# Shaping a minibinder against the acetyltransferase YdaF

The starting design is a 67-residue minibinder with three helices, and how it sits on its target is uncertain, because the prediction gives it no reliable placement. The target is the putative ribosomal N-acetyltransferase YdaF from Streptococcus.

Target sequence: MTRAELPERLETERLVLRVRTVADVVDIFDYASRPEVSYPAGFHPVKSLEDEIYYLEHILPERNEKNNLPAGYGIVVKGTDKVIGSVDFPRRHEDDVLEIGYILHLDHWGLGYVPEAARTLIDLAFKELDLHKIELTCFGYNLQSQRVAEKLGFTLEARIRDRKDAQGNRCDDLRYGLLKSEWEVI

Starting binder sequence: MSEEERFEEIYEEVKKEVLEGKPKTLTDAMRLAFKVARKFKSELSNNPERFLEFLKRLMKFLKELFS

The predicted pose of the binder on its target:
Amino acid sequence: MTRAELPERLETERLVLRVRTVADVVDIFDYASRPEVSYPAGFHPVKSLEDEIYYLEHILPERNEKNNLPAGYGIVVKGTDKVIGSVDFPRRHEDDVLEIGYILHLDHWGLGYVPEAARTLIDLAFKELDLHKIELTCFGYNLQSQRVAEKLGFTLEARIRDRKDAQGNRCDDLRYGLLKSEWEVI
Amino acid sequence: MSEEERFEEIYEEVKKEVLEGKPKTLTDAMRLAFKVARKFKSELSNNPERFLEFLKRLMKFLKELFS
């Protein structure tokens, strides 16, 4: 049974972070179907609207319930109703350790949206979910995600050499961690 | 105009734009269709169940173009 311990809606300076629904699937497809977005995020480009609907209605809720994960957030720029990405906790590693994940439409890269969204979620999660640590994984070729981890104060904890990505190509798997004690609360 | 009639009007506009755009692949056709449909998101989102049926119907049309 999944408990929702975080609000359904958050706001940042420029963004609204809110639960995604089937009404957003068109916006989600626009970014999740692009190889430039999907492969660094660890999945094949979405090829079917039906698959994305099934994911939102069935796969995500089941995953969250089984692993006691909070609901994830679509990223929306204030003043629009367009979902341009997501930030969530796709995995639980321990009772008090979650992994953060995010994805963003390539047209919105370079504007600092991911660090802004992730910082807000991380701050809330440490305060409300009694987390000890948040982890982040990205591929060695994903320089943008590495930069995000650095901007948020994550420490590189491991470089696992010569893993495979979703395309089957060899690449390093980088593991980052952020301790609650390192997050300068207040 | 009824909501049903408006959804139908939007559906026909999306089909028209896709055919005129001459997309080369199913993925390109889906991207074009959804770009056009995005213009009407506020109207389509007023009825989530009808919107889901709209999307399913649209996907069937797109798949048939490239089958």

All structures here are predicted and all outcomes are calculated from their interfaces, so nothing is measured. Each trial makes one or more replacements in the binder and is compared with the current lead, the best design up to that point.

## Positions along helices 2 and 3

Trial 1, Lys41Trp + Met59Asn, is computed to be unfavorable. It puts a bulky aromatic ring in place of a positive charge on helix 2 and a short amide in place of a flexible hydrophobic chain on helix 3. Neither design docks reliably, and the effects of the two replacements cannot be separated.

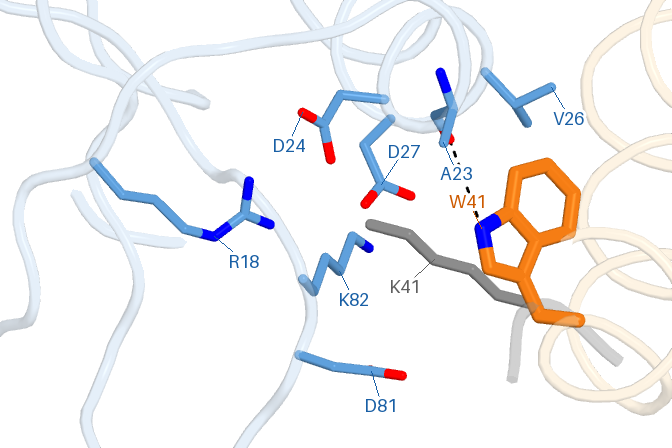
Lys41Trp, with the old side chain in gray, the new one in orange, and target residues including Asp24, Asp27 and Asp81 in blue. These views use one predicted model apiece and draw its polar contacts as dashes; a bond that most other predictions lack is treated as absent in the text.

In trial 2, Leu52Phe on helix 3 is also computed to be unfavorable. The binder's placement remains uncertain with the larger side chain, so no contact explains the result.

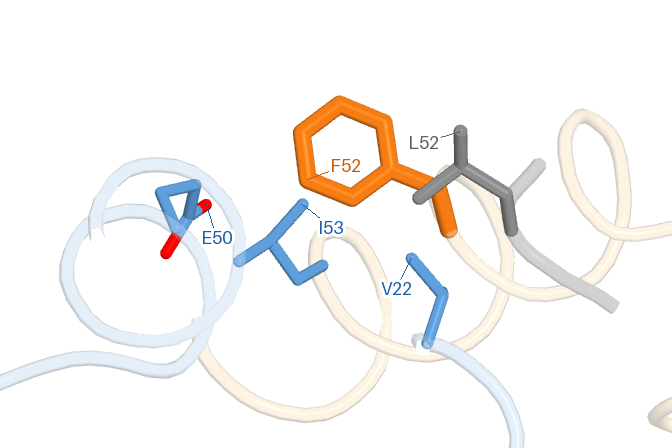
Leu52Phe with target Val22, Glu50 and Ile53.

Trial 3 tests Met30Leu on helix 2, and the computed effect is unfavorable. Leucine is similarly hydrophobic but branched, and again there is no trustworthy complex to interpret. The starting design remains the current lead.

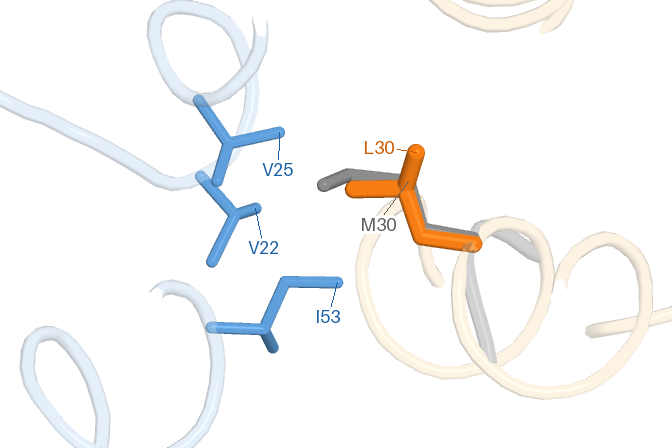
Met30Leu, with the old binder laid onto the new pose, near target Val22, Val25 and Ile53.

## The ends of helices 2 and 3

Thr27Met, in trial 4, is computed to be strongly favorable. The binder now takes up a well-defined position, with its Met27, early in helix 2, resting against target Phe29. A long, pliable, nonpolar side chain plausibly covers that aromatic ring better than a short, polar threonine can. This variant becomes the current lead.

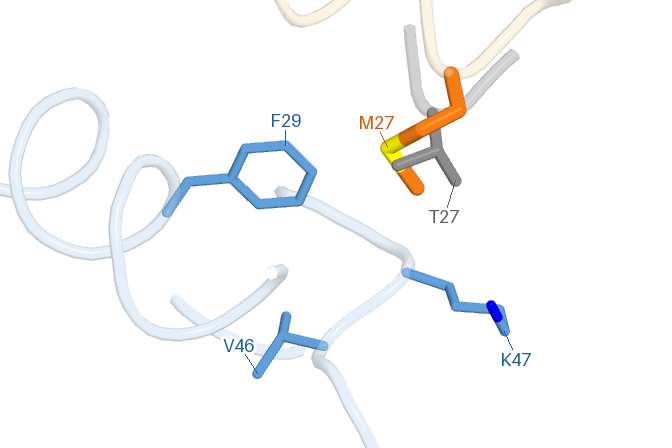
Thr27Met with target Phe29, Val46 and Lys47.

Trial 5 introduces Met59Glu, which is computed to be favorable. The binder's methionine lies against target Leu49. Glutamate preserves that contact, reaches target Ser48, and forms hydrogen bonds with the backbone of Leu49 and Glu50. These residues begin a target helix, where exposed backbone NH groups are natural partners for a carboxylate, so the gain probably comes from capping the helix. Glu59 is carried forward.

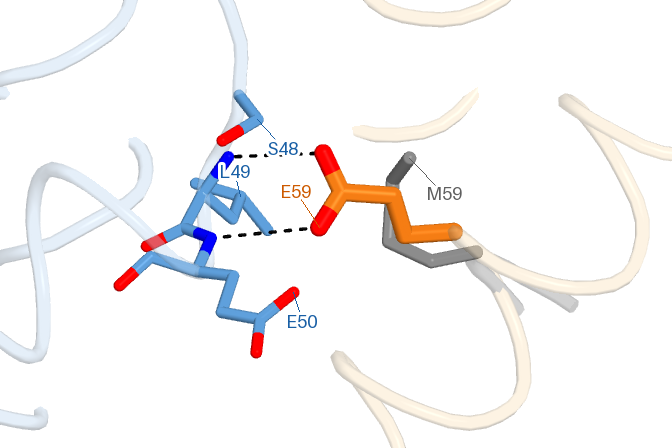
Met59Glu with target Ser48, Leu49 and Glu50.

For Met27Phe, in trial 6, the computed outcome is unfavorable. In the current lead, Met27 touches target Phe29 and Lys47, whereas phenylalanine touches Phe29 and Ser33. Binder Arg31 also loses its hydrogen bonds to the side chain and backbone of Ser33. The rigid ring may crowd this neighboring polar interaction, and Met27 stays.

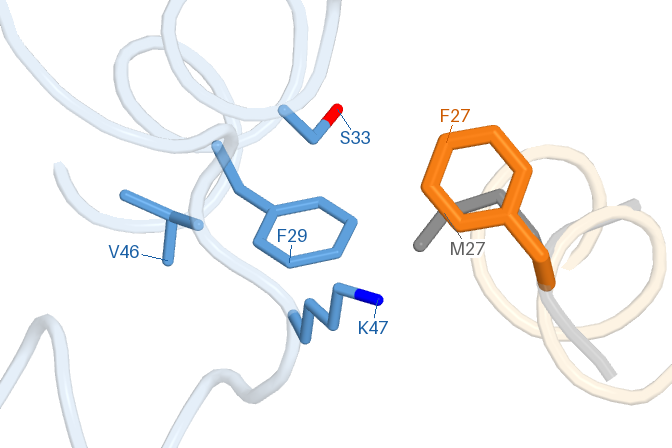
Met27Phe with target Phe29, Ser33, Val46 and Lys47.

## The middle of the interface

Trial 7, Lys41Tyr, is computed to be strongly unfavorable. Although it lies near the positive charge of target Arg18, binder Lys41 forms salt bridges with target Asp24 and Asp27 and a hydrogen bond to the backbone of Asp81. With tyrosine, the binder can no longer be placed reliably. A neutral ring presumably cannot stand in for an ammonium group at this acidic patch, and the lysine is retained.

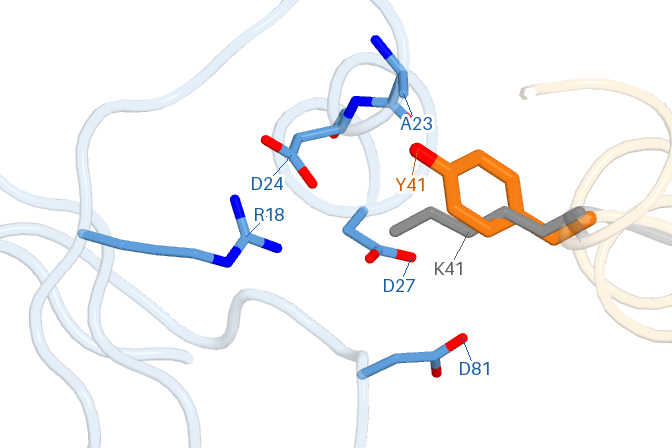
Lys41Tyr, laid onto the earlier design's pose, with target Arg18, Asp24, Asp27 and Asp81.

In trial 8, Phe34Leu is computed to be favorable. Both side chains nestle against target Val26, Phe29 and Leu49, so the differences lie elsewhere. Binder Met30 gains contact with Leu49, and binder Lys41 with Asp24 and Val26, while binder Leu55 loses touch with Val26 and Leu49. The smaller leucine may let helix 2 settle more snugly on the target. Leu34 joins the current lead.

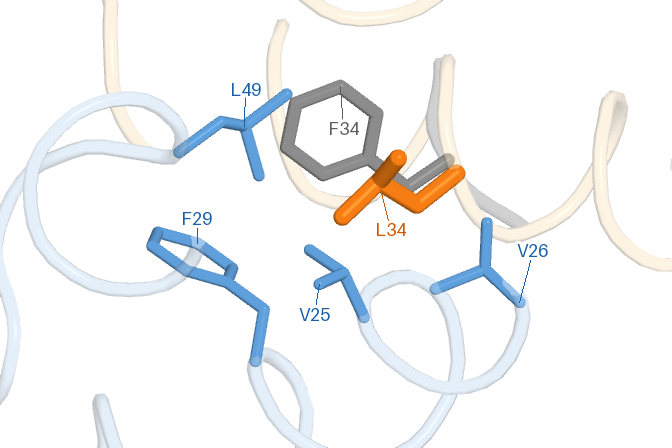
Phe34Leu with target Val25, Val26, Phe29 and Leu49.

Arg38Ile, the replacement in trial 9, is computed to be strongly unfavorable. The arginine runs alongside target Val26, Asp27 and Lys82 and forms salt bridges with Asp27 and Asp81. Isoleucine has neither its reach nor its charge, and the docking becomes uncertain. Together with trial 7, this suggests that charge pairing at the acidic patch helps fix the binder's position. Arg38 is kept.

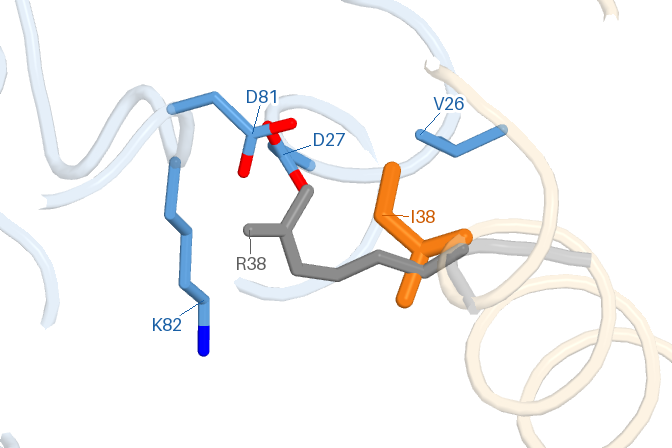
Arg38Ile, laid onto the earlier design's pose, with target Val26, Asp27, Asp81 and Lys82.

Trial 10 makes the replacement Leu55Phe, with a strongly unfavorable computed result. The leucine on helix 3 meets target Val25 and Ile53, while phenylalanine meets Val26 and Leu49. Binder Phe51 shifts from Val26 to Val25, and binder Lys41 loses its close packing with Asp24 and Val26. The ring seems too bulky to fit without disturbing its neighbors, and the current lead stands.

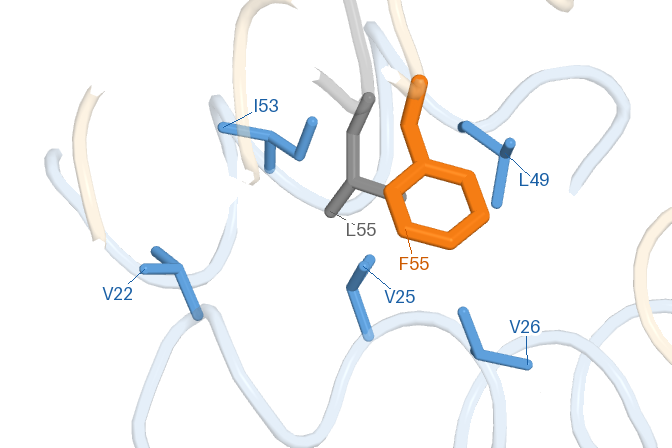
Leu55Phe with target Val25, Val26, Leu49 and Ile53.

## The flanks of helix 2

In trial 11, Arg31Tyr + Ser45Thr is computed to be favorable. Like the arginine, binder Tyr31 hydrogen-bonds to target Ser33 and lies against Arg34. It gives up the bond to the Ser33 backbone but no longer holds a positive charge beside Arg34. Further along the helix, threonine makes firm contact with target Ala23, which serine only grazes.

Elsewhere, binder Leu55 trades target Val25 for Leu49, binder Lys41 packs less closely with Asp24 and Val26, and binder Arg38 approaches the like charge of Lys82. Reduced repulsion at position 31 and the added methyl group at 45 are both plausible benefits, but neither is tested alone. Both replacements are carried forward.

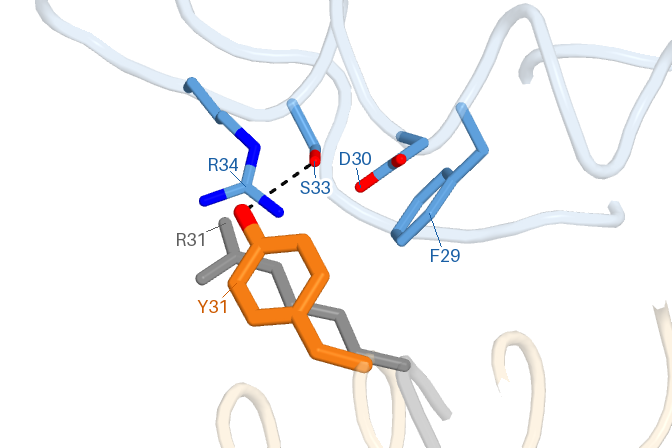
Arg31Tyr with target Phe29, Asp30, Ser33 and Arg34.

Trial 12 combines Tyr31Glu + Leu55Phe and is computed to be strongly unfavorable. In the current lead, Tyr31 engages target Ser33 and Arg34, and Leu55 touches target Leu49, but the variant has no dependable placement. Glutamate might be expected to pair with Arg34, yet Leu55Phe is costly by itself in trial 10, so this result says little about Glu31. Neither replacement is kept.

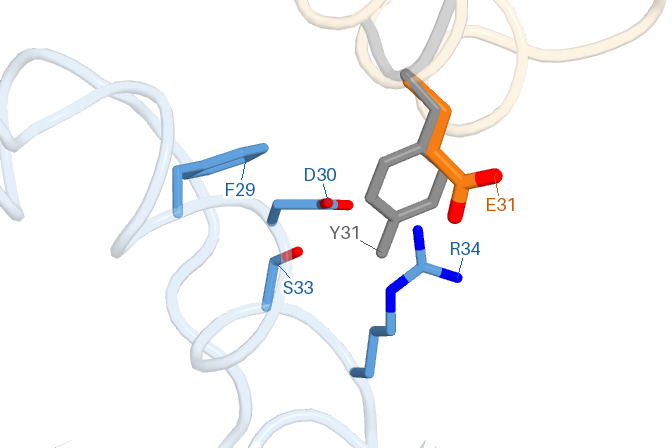
Tyr31Glu, laid onto the earlier design's pose, with target Phe29, Asp30, Ser33 and Arg34.

## Helix 1, the loops and the face of helix 3

Glu4Asp, in trial 13, is computed to be roughly neutral. It shortens an acidic side chain on helix 1, and neither version makes lasting contact with the target. The current lead keeps Glu4.

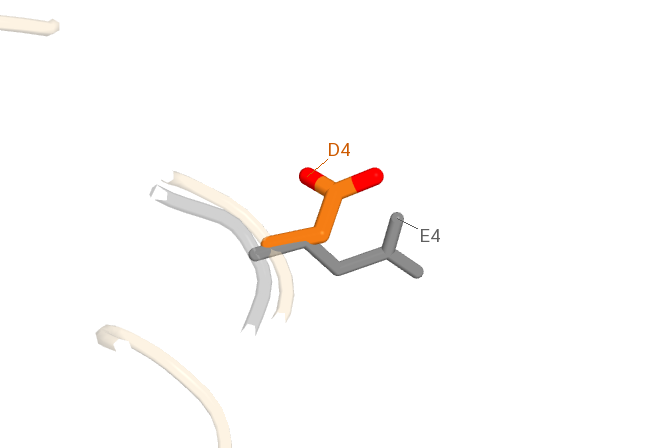
Glu4Asp, with no target residue close enough to draw.

For Thr25Asp, in trial 14, the computed outcome is essentially unchanged. This binder loop position does not engage the target consistently with either residue, so the added charge has no evident partner there. It is not adopted.

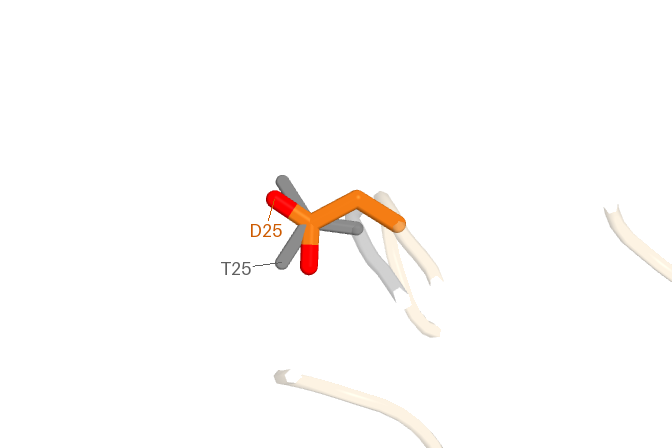
Thr25Asp, with no target residue near enough to appear.

Trial 15, Ser67Ala, is likewise computed to be about neutral. The binder's C-terminal residue has no persistent target contact with or without its hydroxyl group, and serine stays.

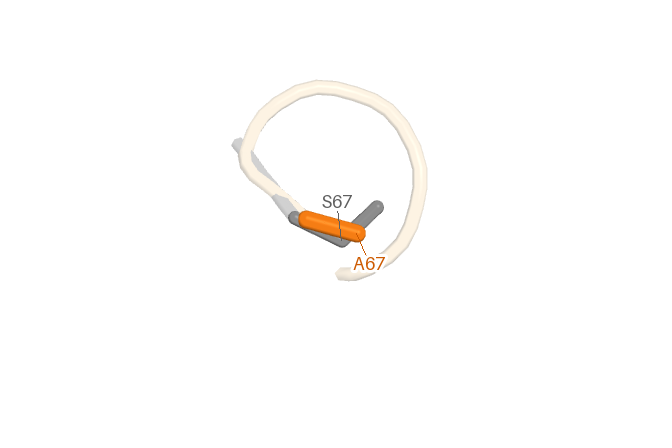
Ser67Ala, with no target residue within drawing range.

Trial 16 applies Leu55Phe alone to the current lead, which now carries Tyr31 and Thr45, and it is computed to be strongly unfavorable. Leucine touches target Leu49, while phenylalanine touches Val26 as well, and binder Arg38 no longer sits close to the charge of target Lys82. These changes look helpful and do not explain the penalty. Poor steric fit is a reasonable inference, and the replacement is dropped.

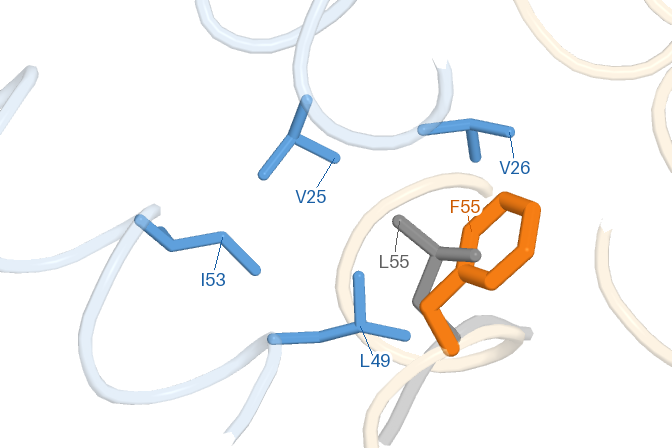
Leu55Phe beside target Val25, Val26, Leu49 and Ile53.

In trial 17, Glu12Gln is computed to make little difference. It removes a charge from helix 1 at a position where neither residue stays in touch with the target. The current lead is unchanged.

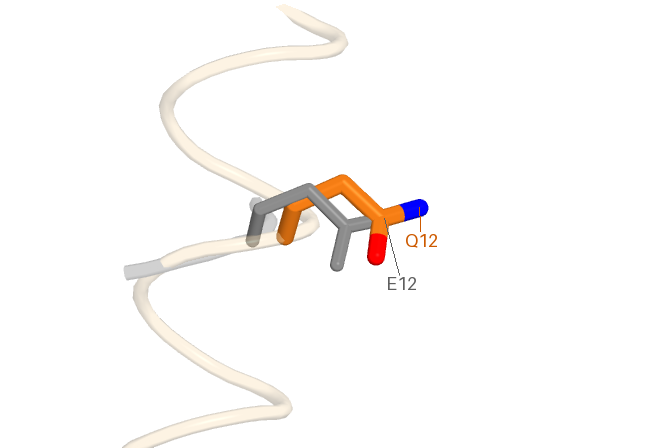
Glu12Gln, with no target residue close enough to show.

Trial 18 tests Leu55Asn, which is computed to be strongly unfavorable. Both residues touch target Leu49, so the contacts alone do not account for the difference. Asparagine is near leucine in size, but its amide probably sheds water here without gaining hydrogen-bond partners. Taken with the phenylalanine trials, this suggests that position 55 needs both moderate size and nonpolar character. Leu55 stays.

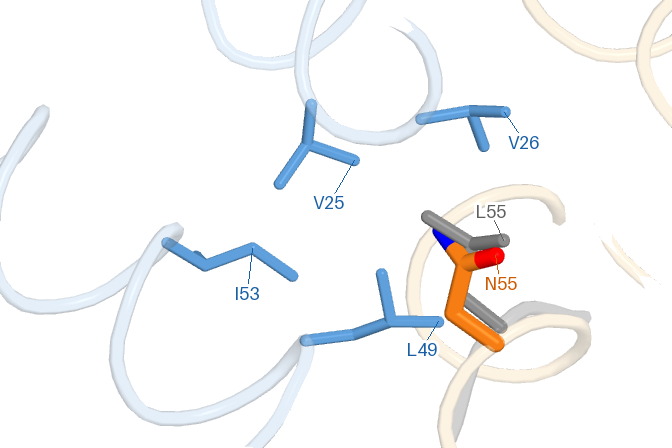
Leu55Asn with target Val25, Val26, Leu49 and Ile53.

## The whole interface

The best design overall comes from trial 11 and carries Thr27Met + Arg31Tyr + Phe34Leu + Ser45Thr + Met59Glu. It is computed to be far more favorable than the starting design, and its interface is predicted with confidence.

Final binder sequence: MSEEERFEEIYEEVKKEVLEGKPKTLMDAMYLALKVARKFKSELTNNPERFLEFLKRLEKFLKELFS

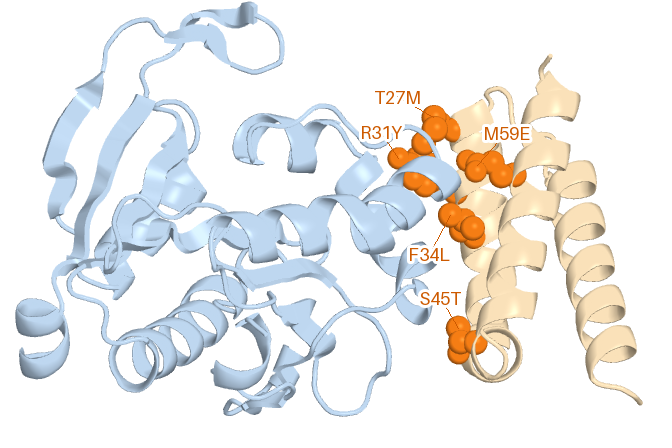
The final complex, with the target in pale blue, the binder in pale orange, and side chains that differ from the start as orange spheres.

The predictions favor a binder whose helices 2 and 3 cover the target's hydrophobic patch at Val26, Phe29 and Leu49 with flexible or medium-sized nonpolar side chains. Binder Met27, Met30, Leu34 and Leu55 fill this role, and methionine at 27 gives the largest computed gain. Binder Thr45 and Phe51 extend the contact to target Ala23, and binder Leu52 to target Val22 and Ile53.

Around that patch, the predictions favor long, positively charged side chains at binder positions 38 and 41, facing target Asp24, Asp27 and Asp81, and a carboxylate at 59 for the backbone of target Leu49 and Glu50. Tyrosine at 31 appears to suit target Ser33 and Arg34, although its benefit is seen only together with Thr45.

The changes to avoid, on these predictions, are phenylalanine at 27, 34 or especially 55, a polar amide at 55, and uncharged replacements such as isoleucine at 38 or tyrosine at 41. The small changes tried on helix 1 and in the loops leave predicted binding about the same.